# Shaping a minibinder for maize PRMS

The target is PRMS, a pathogenesis-related protein from Zea mays. Its binding site combines an exposed strand, nearby aromatic side chains and flanking loops that carry positive charges.

Target sequence: ENSPQDYLTPQNSARAAVGVGPVTWSTKLQQFAEKYAAQRAGDCRLQHSGGPYGENIFWGSAGFDWKAVDAVRSWVDEKQWYNYATNSCAAGKVCGHYTQVVWRATTSIGCARVVCRDNRGVFIICNYEPRGNIAGMKPY

Starting minibinder, 83 residues: KKKHLVVNMTDGYLIILLVEGKEEIGKITINLKKLSEEKKDKIFEKIFNSNKIEDIVKLVKELGIKEEDLDMDPEVKKLYDKQ

Here is the predicted structure of the unmutated complex.
Amino acid sequence: ENSPQDYLTPQNSARAAVGVGPVTWSTKLQQFAEKYAAQRAGDCRLQHSGGPYGENIFWGSAGFDWKAVDAVRSWVDEKQWYNYATNSCAAGKVCGHYTQVVWRATTSIGCARVVCRDNRGVFIICNYEPRGNIAGMKPY
Amino acid sequence: KKKHLVVNMTDGYLIILLVEGKEEIGKITINLKKLSEEKKDKIFEKIFNSNKIEDIVKLVKELGIKEEDLDMDPEVKKLYDKQ
């Protein structure tokens, strides 16, 4: 499923777990995400838009019905490597999708999902405003 | 159970997960920041055209990507060492 609530619920659950207030849906961010996802549908290359928003992207291979919750789960699972006390990620790992999800100052999200050309997978993007992951700052 | 790839990207790192059902069963992370556009194109084409993490591991070695630019879980490392 791919409704706004399908993106909001798991992300707001992750935020609540660390004492951060919920985000709300933005149709402005949704429209940005939809436009970029449509642009990517031809090749589904995992490349950031270069836009002014925080951004998490995801691709899943053909033969499985990748949904909003699948993308959010893969992003939030990075929590296992994140060390809040030092604001660092375990060596060799990445945590930037998780830290954007739980970024306290972010208030709005908007997301989109497209099926890739020739049914060769699913591309999912969420955009975040204000953007998070500011160098040197803890997410919460 | 069918196996699938999931791919994420952040800060120039490409994260490739092999999943079976709901379980992650393999992972390789590739630092793309030092790679030529030609090598990046080959990696993305392989991902798009192959659902096998073995094919990605083989390609990474063929492209000469240094092990310091990779992070591999133990099962993927075994495949890498066999190449």
């Amino acid at each position: 499923e791919n409704s706004p609530q399908d993106y909001l619920t798991p992300q707001n659950s992750a935020r609540a777990a660390v004492g951060v207030g919920p985000v709300t849906w933005s149709t402005k961010l949704q429209q940005f995400a939809e436009k970029y996802a449509a642009q990517r549908a031809g090749d589904c290359r995992l490349q950031h838009s270069g836009g002014p928003y925080g951004e998490n992207i995801f691709w899943g291979s053909a033969g499985f019905d990748w949904k909003a919750v699948d993308a959010v789960r893969s992003w939030v699972d990075e929590k296992q490597w994140y060390n809040y006390a030092t604001n660092s990620c375990a060596a060799g790992k990445v945590c930037g999708h998780y830290t954007q999800v739980v970024w306290r100052a972010t208030t709005s999200i908007g997301c989109a999902r497209v099926v890739c050309r020739d049914n060769r997978g699913v591309f999912i993007i969420c955009n975040y405003e204000p953007r998070g992951n500011i160098a040197g700052m803890k997410p919460y | 159970k069918k196996k699938h790839l999931v791919v994420n990207m952040t800060d120039g790192y490409l994260i490739i997960l092999l999943v079976e059902g709901k379980e992650e069963i393999g992972k390789i992370t590739i630092n793309l920041k030092k790679l030529s556009e030609e090598k990046k194109d080959k990696i993305f084409e392989k991902i798009f055209n192959s659902n096998k993490i073995e094919d990605i591991v083989k390609l990474v070695k063929e492209l000469g990507i240094k092990e310091e630019d990779l992070d591999m879980d133990p099962e993927v490392k075994k495949l890498y060492d066999k190449q």

At the outset, the binder's first strand pairs with the target backbone at W59 and S61, while its first helix lies against target R45, L46 and R120. All structures and outcomes here are computed predictions, untested by experiment. Each trial makes substitutions in the incumbent, the best design so far, and is compared with it.

## Trial 1

Are F48V and D71S deleterious to binding? Yes, the pair is predicted to be deleterious, and the starting design stays.

The smaller valine at binder position 48 keeps target C44 and R120 but trades C116 for W59. Serine 71 gives up the aspartate's salt bridge to target K93 and hydrogen-bonds to the backbone of G92. The lost charge pair is a plausible cost, though neither substitution is tested alone.

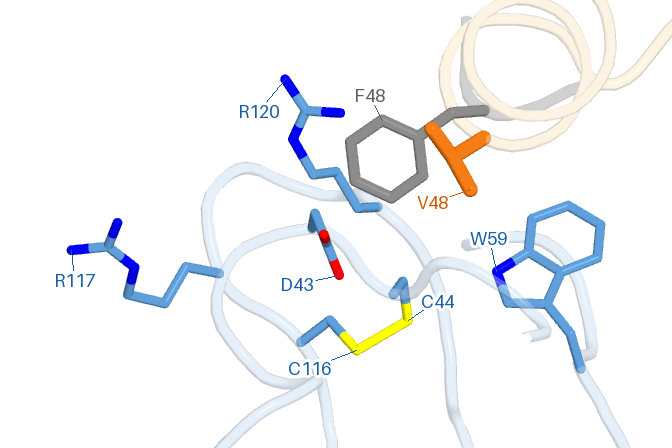
F48V beside target C44, W59, C116 and R120, with the old side chain gray, the new one orange and target residues blue. Throughout, dashed lines are the polar contacts of just the one model drawn; the text goes by what most predictions agree on, which may be fewer bonds.

## Trial 2

Would you expect H4I, V6I and T10E to loosen the binder's hold? Yes, the modelled hold loosens, and all are dropped.

Isoleucine 4 still touches target F64 and W66 but cannot make the histidine's hydrogen bond to the A62 backbone. Isoleucine 6 keeps the valine's partners, and glutamate 10 adds target G96. Binder N8, M9 and F44 each lose some packing, suggesting that the strand sits less comfortably.

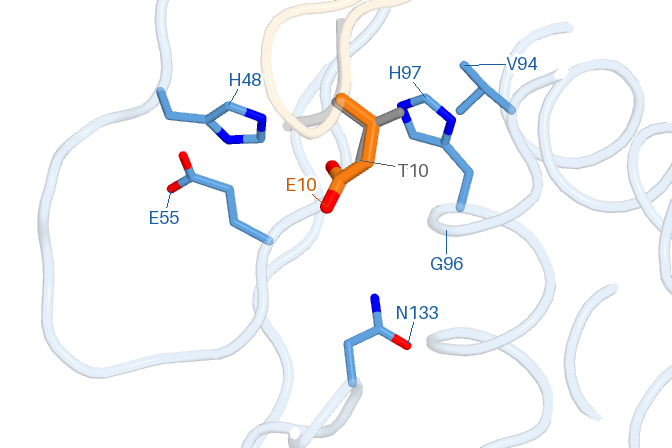
T10E near target V94, G96 and H97.

## Trial 3

May I ask whether T10Y, L14S and D71Q reduce how well the binder holds on? Yes, the predicted hold is greatly reduced, so the incumbent stands.

Bulky tyrosine 10 exchanges target H97 for G96, and serine 14 loses the leucine's faint contact with target L46. Neutral glutamine 71 cannot keep the salt bridge to target K93. Binder Y13 also leaves target V94, so several disturbances along this one target loop may add up.

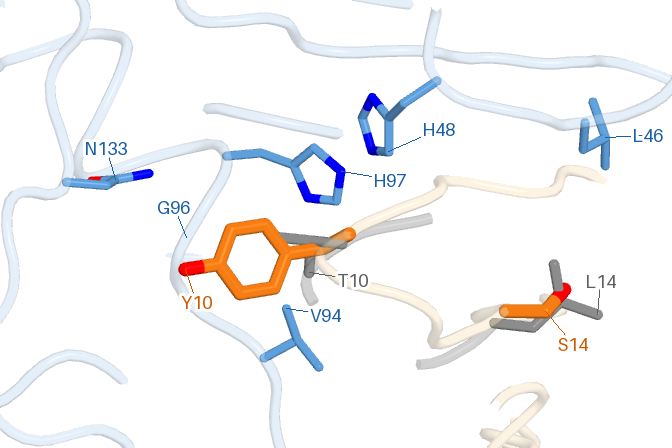
T10Y and L14S with target L46, V94, G96 and H97.

## Trial 4

Do V6I and F44I harm binding? Yes, they are computed to be deleterious, and neither is kept.

Isoleucine 6 meets target F58 and W66, just as valine does. The clearer change is at binder position 44, where phenylalanine lies against target R45 and L46 but isoleucine only grazes L46. A broad ring probably covers this surface better than a shorter, branched chain, although V6I may share the blame.

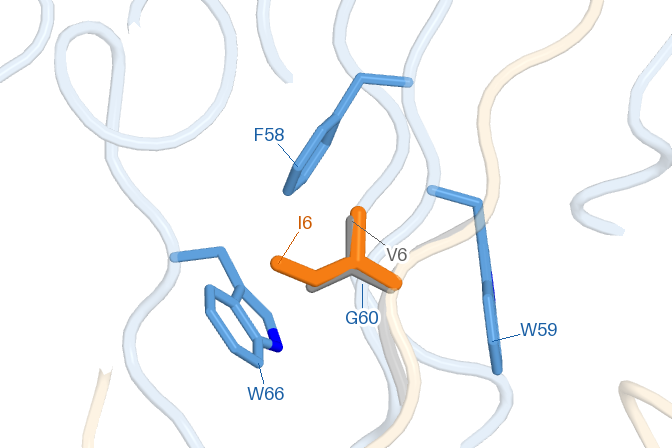
V6I beside target F58 and W66.

## Trial 5

Should we expect L5I, K27V and F48L to loosen the hold? No, the predicted hold is essentially unchanged, and the incumbent remains.

Isoleucine 5 preserves the backbone hydrogen bonding to target S61 and adds contact with W59. Binder position 27 stays marginal, brushing target K93 instead of W81. Leucine 48 keeps target R120 and swaps C44 and C116 for W59, which suggests that an aromatic ring is dispensable there.

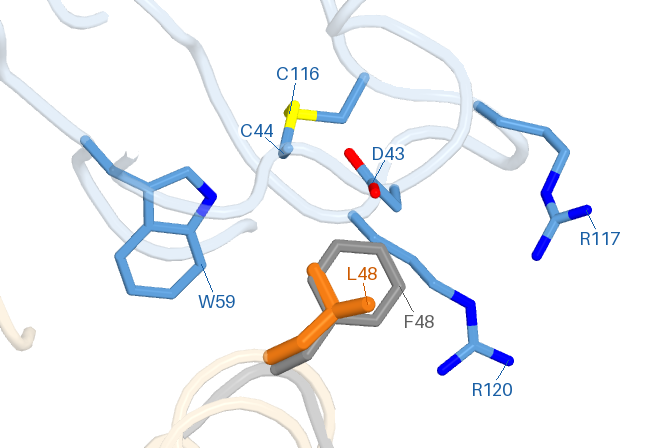
F48L among target C44, W59, C116 and R120.

## Trial 6

If you don't mind my asking, do H4V, V7W and F44R weaken the hold? Yes, the modelled hold falls sharply, and the set is discarded.

Arginine 44 retains the phenylalanine's packing partners and hydrogen-bonds to the backbone of target D43, but it brings positive charge near target R45 and R120, where repulsion is likely. Tryptophan 7 keeps the strand pairing and reaches target I57, perhaps crowding binder M9, which loses that contact. Valine 4 forfeits the hydrogen bond to target A62.

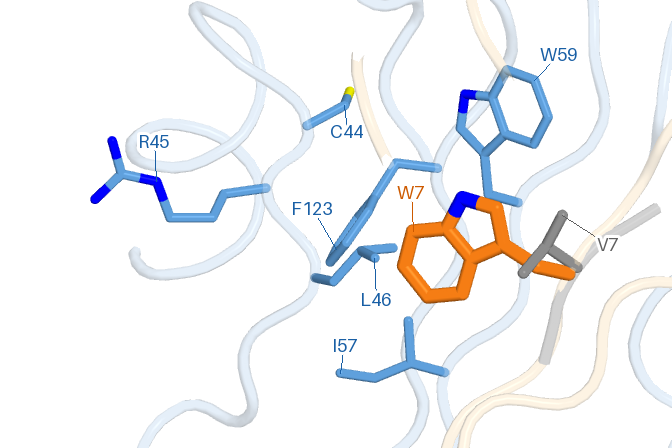
V7W beside target L46, I57 and W59.

## Trial 7

Are K27E and F44K deleterious to binding? Yes, they are predicted to be severely deleterious, leaving the incumbent in place.

Glutamate 27 only skims target K93, much as the lysine skims W81. Lysine 44 hydrogen-bonds to the backbone of target L46, but it loses the ring's packing and puts a like charge beside target R45. Together with the isoleucine and arginine variants, this points to a preference for a large, uncharged side chain at binder position 44.

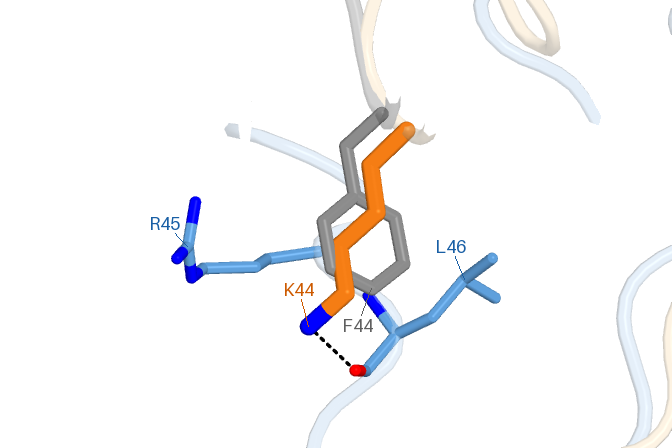
F44K next to target R45 and L46.

## Trial 8

Would V19F and F48V loosen the binder's grip? No, the computed grip is about the same, and neither is adopted.

Phenylalanine 19 rests on target W66 as the valine does, so its extra bulk finds no new partner. Valine 48 leaves target C44 and C116 for W59 while keeping R120. Both positions appear tolerant of different hydrophobic sizes, unless opposing effects cancel.

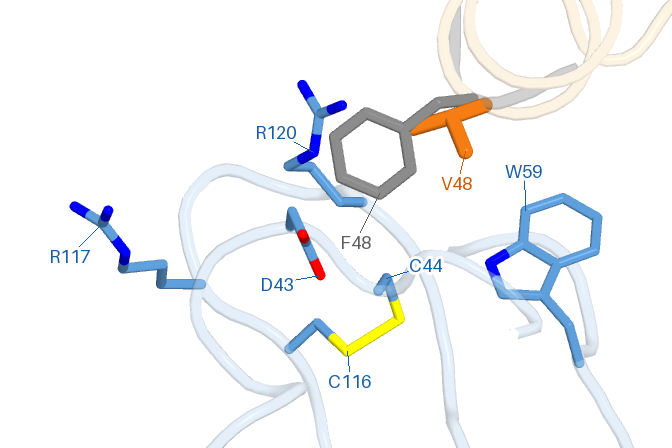
F48V with target C44, W59, C116 and R120.

## Trial 9

Might I ask whether M9L and T10S reduce the hold? No, the predicted hold becomes firmer, and this design becomes the incumbent.

Methionine 9 packs against target I57, whereas leucine nestles among L46, H48 and I57. Its backbone keeps the hydrogen bond to target H97, though the one to H48 is absent in this model. Serine 10 touches target V94 and H97 more lightly than threonine. Branched leucine may fill the hollow better, but the gain belongs to the pair.

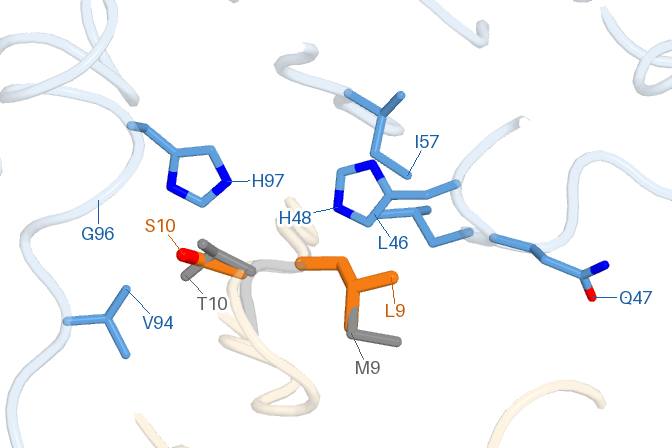
M9L and T10S amid target L46, H48, I57, V94 and H97.

## Trial 10

Is the combination of H4G, T29V and S36T deleterious? No, it is predicted to be advantageous, and all three carry forward.

Glycine 4 surrenders the histidine's hydrogen bonds to target S61 and A62 and its packing around F64. Binder K2 now lies against target G63 and F64 and hydrogen-bonds to the G63 backbone, so removing the side chain may let the binder's N-terminus settle there. Position 29 still only grazes target G92 and V94, and position 36 makes no lasting contact, so contacts reveal no role for either.

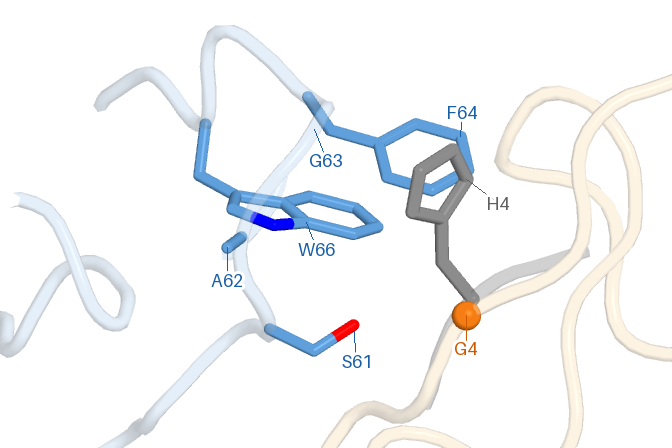
H4G beside target S61, A62, G63 and F64.

## Trial 11

Would you expect L9M, F48V and N49S to loosen the hold? No, the modelled hold is about level, and the incumbent is retained.

Methionine 9 keeps target L46 and the backbone hydrogen bonds to H48 and H97, both present in the incumbent, but loses packing against H48 and I57. Valine 48 trades target D43 and C116 for W59. Serine 49 drops the asparagine's hydrogen bond to target R120, for which a new salt bridge from binder E45 may compensate.

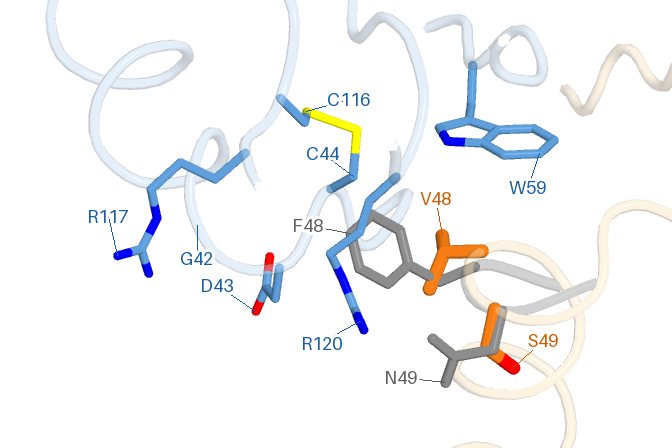
F48V and N49S near target C44, W59, C116 and R120.

## Trial 12

Forgive the question, but do L9M, I15K and K27E lessen the hold? No, the predicted hold is largely unaffected, and the set is not kept.

Lysine 15 preserves the isoleucine's contact with target V94, adding a salt bridge to E78 and a hydrogen bond to the S74 backbone. Glutamate 27 pairs with target K93, while methionine 9 loses packing against target L46 and H48. Exposed charges must shed water to pair, which may limit their benefit, and binder N8 also loses its hydrogen bond to target W75.

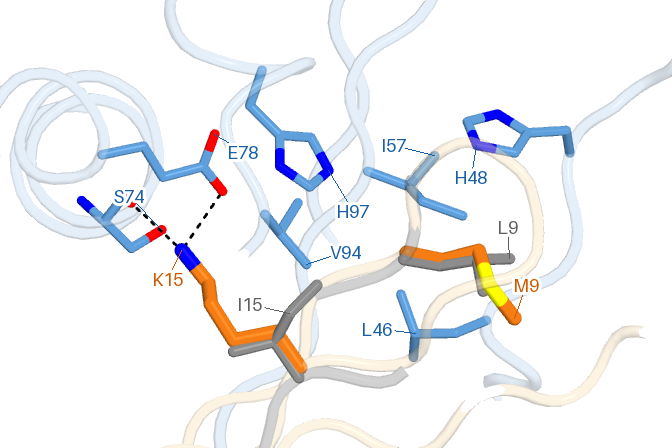
L9M and I15K with target L46, H48, I57, S74, E78 and V94.

## Trial 13

Are S10T, I15K and F48V detrimental to binding? No, they are computed to be neutral, so the incumbent stays.

Threonine 10 adds target V94 to the serine's contact with H97. Lysine 15 again reaches target S74 and E78, and again binder N8 loses its bond to target W75, hinting at a trade between these positions. Valine 48 exchanges target D43 and C116 for W59. The added contacts bring no clear net gain.

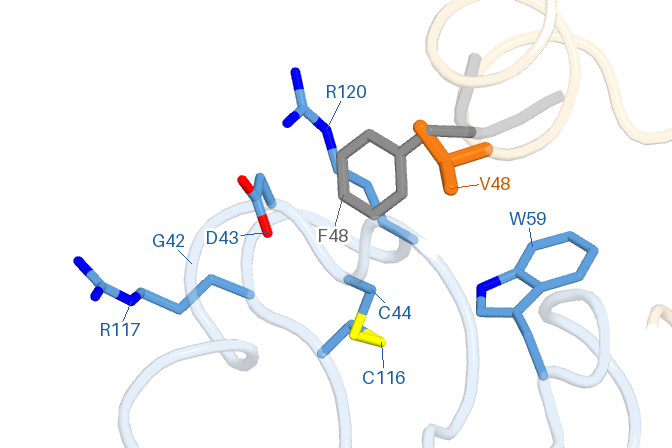
F48V among target D43, C44, W59, C116 and R120.

## Trial 14

Would K27E, F48V and D71S loosen the binder's hold? No, they tighten it slightly in the prediction, and all enter the incumbent.

Valine 48 again gains target W59 at the expense of D43 and C116. Serine 71 hydrogen-bonds to the backbone of target G92 and gives up the salt bridge to K93, which glutamate 27 now supplies in place of a barely engaged lysine. That handover may explain the contrast with trial 1, although the surrounding design also differs.

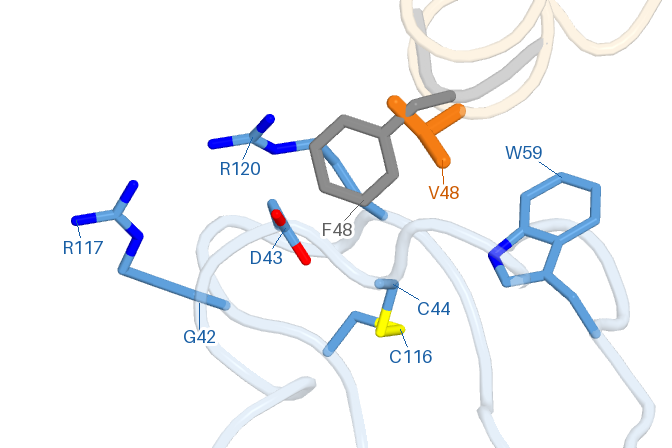
F48V beside target D43, C44, W59, C116 and R120.

## Trial 15

May I ask if L9M, G12S and N51G reduce the hold? No, the expected hold is much the same, and the incumbent stands.

Here methionine 9 matches leucine's packing against target L46, H48 and I57 and its backbone hydrogen bonds. Binder position 12 makes no stable contact as glycine or serine. Glycine 51 loses most of the asparagine's contact with target S61, apparently at little cost.

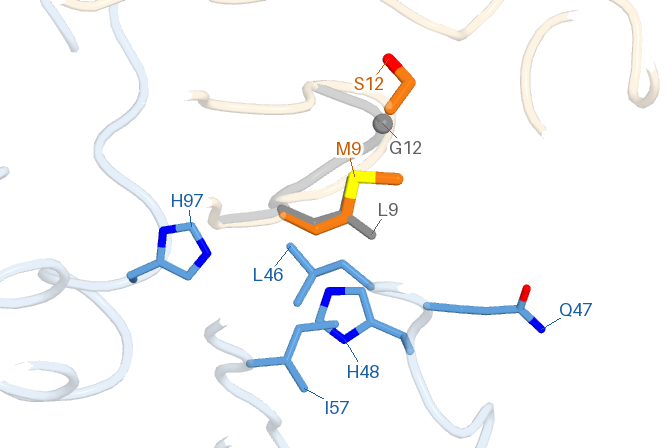
L9M and G12S with target L46, H48, I57 and H97.

## What does PRMS want from a binder?

The best design comes from trial 14 and carries H4G, M9L, T10S, K27E, T29V, S36T, F48V and D71S. It is predicted to bind far better than the start, with a confidently modelled interface.

Final sequence: KKKGLVVNLSDGYLIILLVEGKEEIGEIVINLKKLTEEKKDKIFEKIVNSNKIEDIVKLVKELGIKEEDLSMDPEVKKLYDKQ

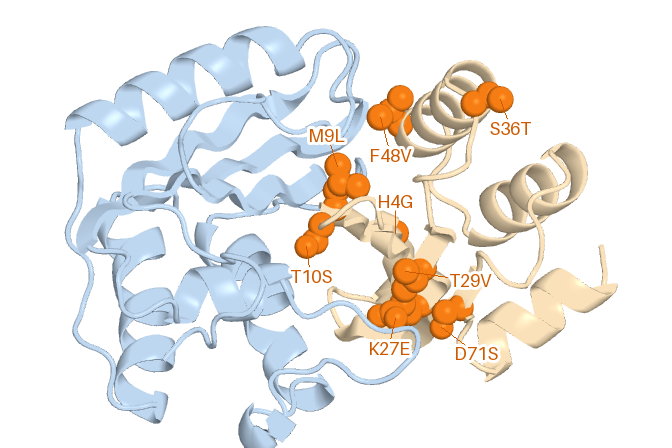
The final complex, with the target pale blue, the binder pale orange and side chains that differ from the start as orange spheres.

The predictions favor a binder strand whose L5 and V7 pair with the target backbone at S61 and W59. Compact hydrophobic side chains surround this pairing: binder V6 and V19 meet target W66, and binder L9 meets target L46, H48 and I57, though methionine fares similarly in later combinations. Binder N8, never varied, supplies hydrogen bonds to target S74 and W75, while binder Y13 and I15 cover target V94. Small residues at binder positions 4 and 10 belong to the favored sets.

On the binder's helix, the predictions favor phenylalanine at 44, while 48 accepts several hydrophobic sizes. The target's basic residues suit acidic partners, with binder D41 facing target R45 and binder E27 and D73 facing target K93.

The changes to avoid, all inferred from combined substitutions, are a positive charge or loss of the ring at binder position 44, bulky aromatics at 7 or 10, possibly isoleucine at 6, and leaving target K93 without an acidic partner.